# Reshaping a nanobody against a bacterial carbon-nitrogen hydrolase

The target is a bacterial nitrilase-related carbon-nitrogen hydrolase, or possibly one domain of it. Its binding site is a largely hydrophobic surface of strands and neighbouring loops.

Target sequence: RFEREDWDIAPGHGLQVFDTALGKIGVIICYDAEFPLLARALVDAGAEILLAPSCTETLAGYTRVKVGAMARALENQCITVHAPTVGAADWCPAVDANTGAAAIYGPPDLGFPETGILAQTDLNQPGWAMADISLDAISRVRREGAVLNHAHWCEQEKRTTAPVTRINGA

Starting nanobody: EVQLVESGGGLVQTGGSLRLSCTASGSISRFILMGWYRQVPGTQYELVAGILIVGLRLYEDSVKGRFTISRDNAKNTLYLQMNSLKPEDTGMYYCAGLSLSTGRFSWGQGTQVTVSS

Residues are numbered sequentially along each chain, without an antibody numbering scheme. The binder's CDR2 loop initially lay along target Ala129 to Ile133, with CDR1, CDR3 and the framework adding contacts nearby. All structures and outcomes were computed, and none was measured. Each variant changed the binder and was compared with the running best, at first the starting design.

## Variant 1

Under Val54→Ile/Gly55→Leu/Arg57→Leu, predicted binding was far worse, and the changes were dropped. In the starting design, these CDR2 residues formed backbone hydrogen bonds with target Ala129, Ala131 and Ile133, much as neighbouring strands pair in a sheet. The variant could not be placed reliably on the target. Added bulk may have disturbed the pairing, but no single change could be blamed.

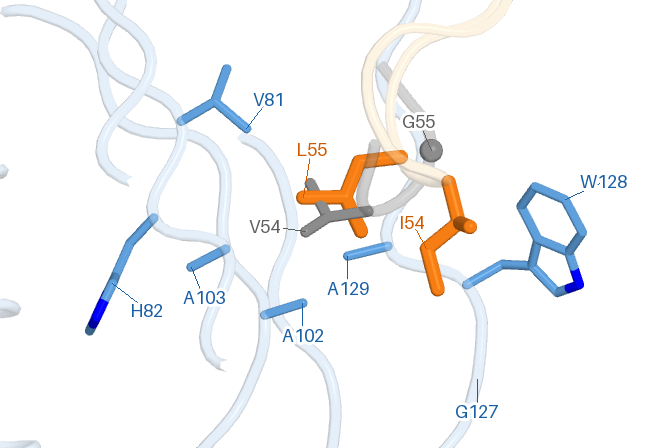
Gly55→Leu and Val54→Ile near target Val81, Ala102 and Ala129, with old side chains gray, new ones orange and target residues blue. In every panel, a dashed line is a polar contact in that particular model; the description keeps to bonds found in a majority of the models.

## Variant 2

In this binder, Arg57→Leu alone reduced predicted binding and was rejected. Arg57 had packed against target Met130 and formed a salt bridge with target Asp132. Leucine can make the same backbone hydrogen bonds but has no charge, so losing the salt bridge probably mattered, although the variant's position was too uncertain to confirm this.

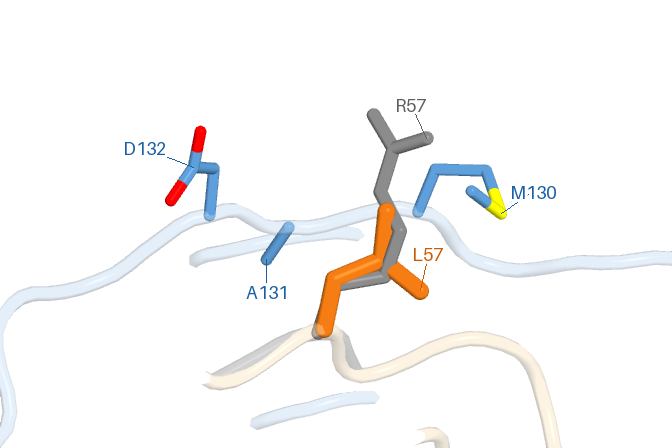
Arg57→Leu beside target Met130, Ala131 and Asp132.

## Variant 3

In the computational screen, Gly55→Ile/Arg104→Met/Ser106→Glu was predicted to weaken binding greatly and was discarded. No dependable complex emerged. Binder Arg104 and Ser106, in CDR3, had made no steady target contact, whereas Gly55 had hydrogen-bonded to target Ala131. Suspicion therefore fell on position 55, where a branched side chain might crowd the paired backbones.

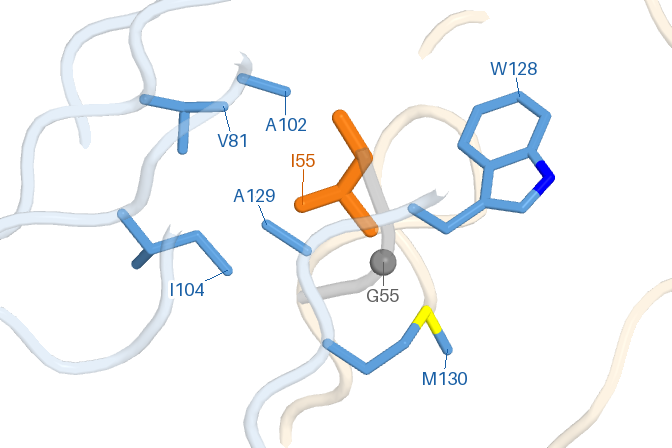
Gly55→Ile near target Val81, Ile104 and Ala129.

## Variant 4

After Ile53→Val/Leu56→Thr/Tyr59→Val, the binder showed a large loss in predicted affinity relative to the running best, which stayed in place. Binder Ile53 had touched target Ala83, Leu56 target Ile104 and Ala131, and Tyr59 target Asp132. Each replacement was smaller, so CDR2 plausibly lost packing, though the model settled on no clear arrangement.

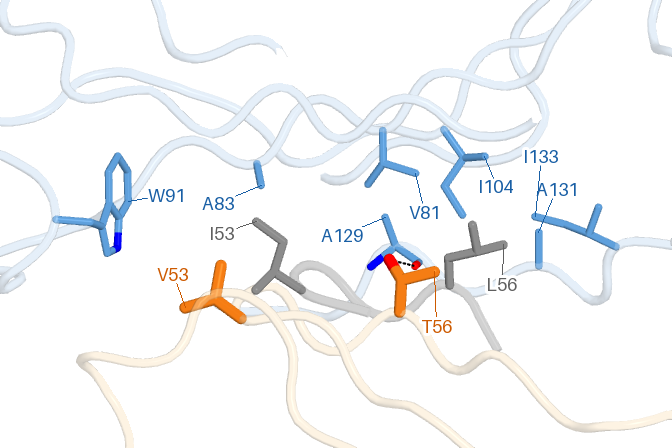
Leu56→Thr and Ile53→Val near target Ala83, Ile104 and Ala131.

## Variant 5

As a variant of the running best, Leu100→Ile was predicted to be about equally effective and was not kept. This CDR3 residue still touched target Phe18 but exchanged target Trp91 for Val27, while binder Val54 added packing on target Ala129. Trading one hydrophobic contact for another apparently gained little.

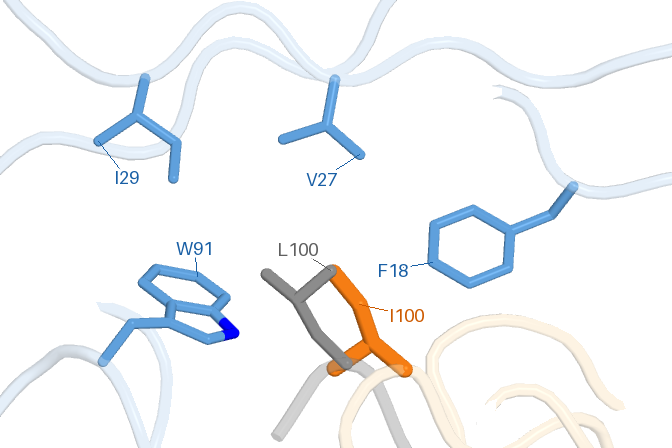
Leu100→Ile among target Phe18, Val27 and Trp91.

## Variant 6

With Gly50→Leu/Val54→Trp/Leu56→Trp, the modelled binder appeared to bind far less tightly, and the changes were abandoned. Binder Gly50 had only grazed target Leu22, but Val54 and Leu56 already sat against target Ile104 and its neighbours. No credible binding arrangement was found, perhaps because so much extra bulk could not fit.

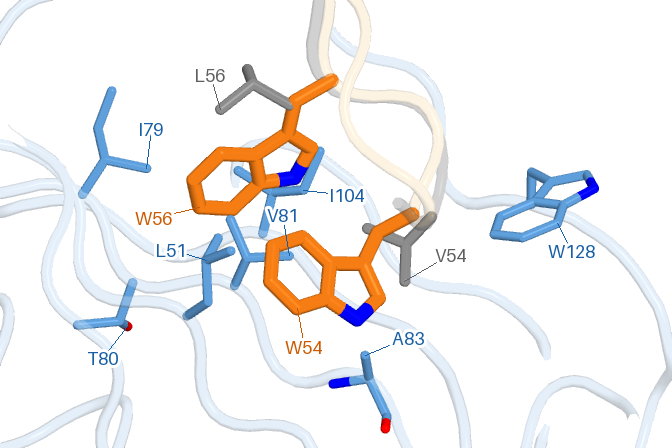
Val54→Trp and Leu56→Trp, laid onto the earlier design's pose, near target Val81, Ala83 and Ile104.

## Variant 7

Under Gly55→Leu/Leu58→Val/Ser101→Arg, computed binding was much worse, so nothing was carried forward. Binder Leu58 had packed on target Leu22 and Ile133, while Ser101 had brushed target Asp90. The new contacts could not be established, but this was another poor result with a side chain added at position 55.

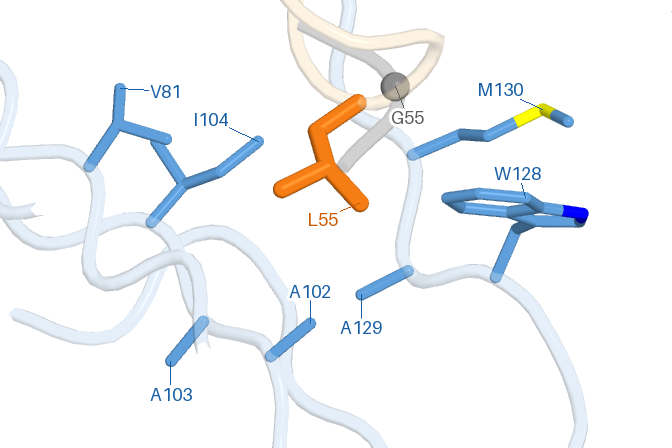
Gly55→Leu near target Val81, Ala102 and Trp128.

## Variant 8

In this binder, Val54→Trp/Leu56→Met/Ser101→Gln sharply reduced predicted binding and was set aside. Its placement was unresolved. Methionine is close to leucine in size and Ser101 had been peripheral, making tryptophan the likeliest problem: it may not have fitted where valine met target Val81, Ala83 and Ala102.

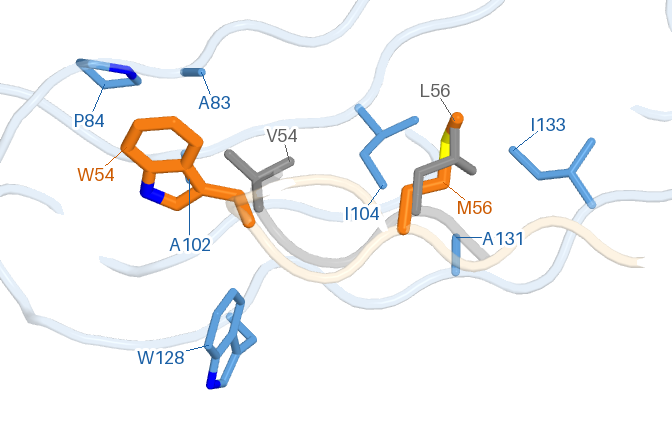
Val54→Trp and Leu56→Met near target Ala83, Ala102 and Ile104.

## Variant 9

Gly55→Lys/Tyr59→Glu/Leu100→Arg was predicted to weaken binding severely and was not adopted. No trustworthy complex was obtained. Besides replacing Gly55, it put a negative charge where tyrosine had touched acidic target Asp132, and a positive one where leucine had met target Phe18 and Trp91. Any of these could have been costly.

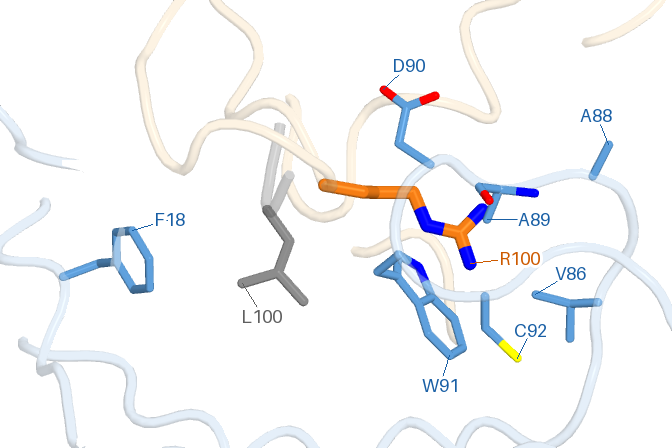
Leu100→Arg, laid onto the earlier design's pose, near target Phe18, Asp90 and Trp91.

## Variant 10

After Gly50→Leu/Leu58→Asp/Gly103→Ser, predicted affinity fell below that of the running best, which was retained. Both glycines had been marginal to the interface. Aspartate seemed a poor match for the greasy target Leu22 and Ile133 that binder Leu58 had covered, but without a reliable structure this remained an inference.

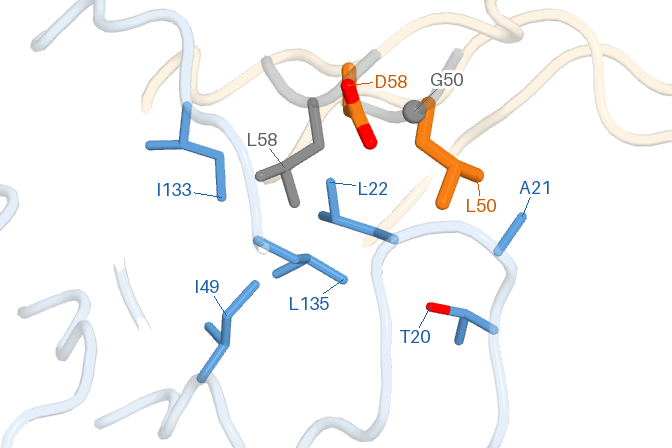
Leu58→Asp and Gly50→Leu near target Leu22, Ile49 and Ile133.

## Variant 11

Leu56→Ser gave a far weaker predicted binder and was rejected. This change alone was enough to leave the complex ill-defined. Leucine had packed against target Ile104 and Ala131, and a small polar serine probably left that hydrophobic space unfilled. The same reasoning could apply to threonine in variant 4.

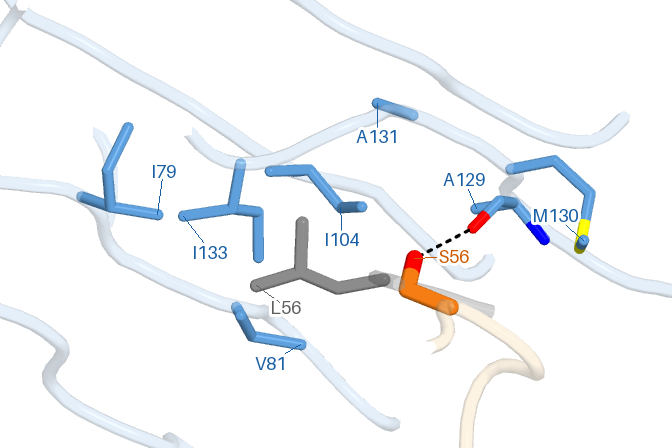
Leu56→Ser near target Val81, Ile104 and Ala131.

## Variant 12

With Gly97→Asn/Leu100→Phe/Phe105→His, the modelled binder appeared to bind more tightly and became the running best. Binder Phe100 kept the contact with target Phe18 and reached Ile25 and Leu51 instead of Trp91. Position 105 lost its packing on target Thr20, and position 97 still had no steady contact.

The binder also shifted: its Lys64 met target Ile133, while its Ile32 and Leu98 left target Leu51 and Phe18, respectively. A larger ring in a hydrophobic patch was a plausible source of the gain, but it was not tested alone.

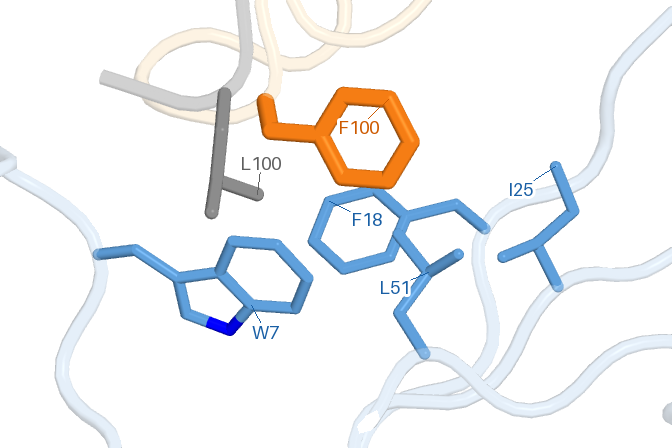
Leu100→Phe, with the old binder laid onto the new pose, near target Phe18, Ile25 and Leu51.

## Variant 13

Under Leu52→Val/Val54→Gly/Leu58→Tyr, predicted binding was better, and all three changes were kept. Binder Val52 still touched target Leu51. Gly54 gave up valine's extensive packing but kept the backbone hydrogen bond to target Ala129. Tyr58 retained target Leu22 and Leu135 while losing Ile49 and Ile133.

These losses did not explain the gain. The smaller residues may have let the binder settle differently, since it shifted again, bringing its CDR1 residue Ile32 onto target Phe18 and Ile25.

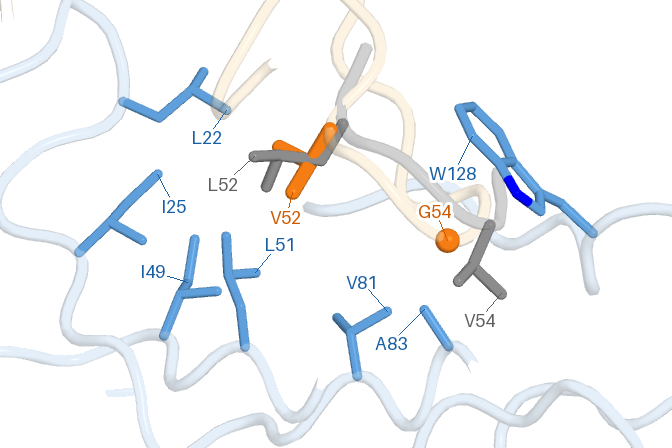
Val54→Gly and Leu52→Val near target Leu51, Val81 and Ala83.

## Variant 14

In this binder, Ile53→Tyr boosted predicted binding and was carried forward. Isoleucine had touched target Leu51 and Trp128, whereas tyrosine packed on target Trp7, Ala83 and Trp128. Its broad ring probably suited the tryptophans better. Binder Val52 also reached target Ile25, and the gain came despite the loss of the hydrogen bond between binder Gly54 and target Ala129.

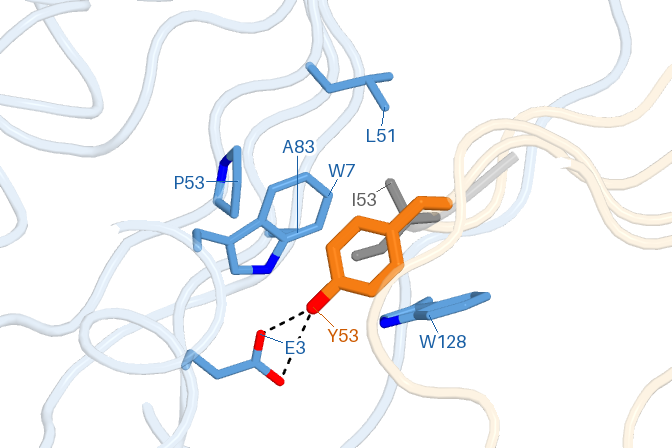
Ile53→Tyr among target Trp7, Ala83 and Trp128.

## Variant 15

Arg30→Asn/Leu56→Phe/Phe100→Leu was predicted to weaken binding greatly and was discarded. In CDR1, position 30 traded packing on target Asp6 for a hydrogen bond to the backbone of target Val86. Binder Phe56 kept most of leucine's neighbours, losing target Val81 and adding Leu118 and Asp132. Binder Leu100 retained target Val27 and gained Pro53, but lost Trp7 and Phe18.

Binder Val52 also lost its packing. Removing the ring at 100 or crowding position 56 may have been responsible, but their effects were not separated.

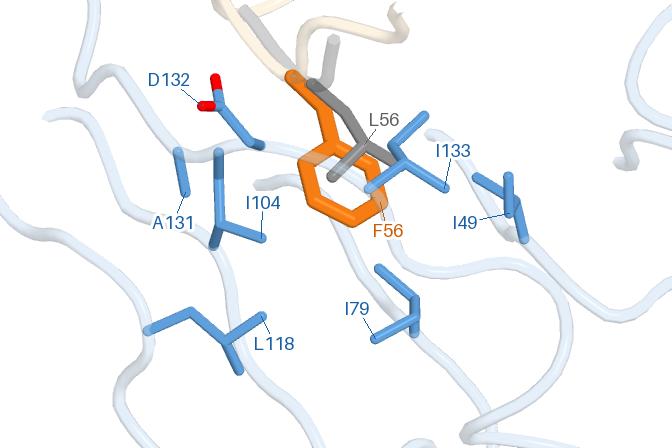
Leu56→Phe among target Ile79, Ile104 and Leu118.

## The best design

Variant 14 was the best overall, with a confidently modelled interface and far better predicted binding than the start. It carried Leu52→Val/Ile53→Tyr/Val54→Gly/Leu58→Tyr/Gly97→Asn/Leu100→Phe/Phe105→His.

Final sequence: EVQLVESGGGLVQTGGSLRLSCTASGSISRFILMGWYRQVPGTQYELVAGIVYGGLRYYEDSVKGRFTISRDNAKNTLYLQMNSLKPEDTGMYYCANLSFSTGRHSWGQGTQVTVSS

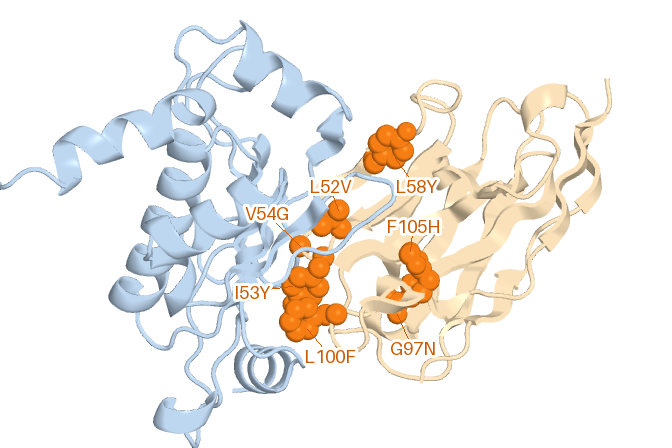
The final complex, with the target pale blue, the binder pale orange and side chains that differ from the start as orange spheres.

## What this target wants

The predictions favor a CDR2 whose backbone pairs with target Ala131 and Ile133. Single changes supported leucine at binder position 56 for the hydrophobic pocket around target Ile104, arginine at 57 opposite target Asp132, and tyrosine at 53 against target Trp7 and Trp128.

Combined changes gave less certain support for glycine at binder position 55, small residues at 52 and 54, tyrosine at 58 over target Leu22 and Leu135, and phenylalanine at 100 against target Trp7, Phe18 and Val27.

The predictions argue against a small polar residue at 56 or losing the charge at 57. More tentatively, they disfavor any side chain at 55, bulky rings at 54 or 56, and charges at the hydrophobic positions 58 and 100.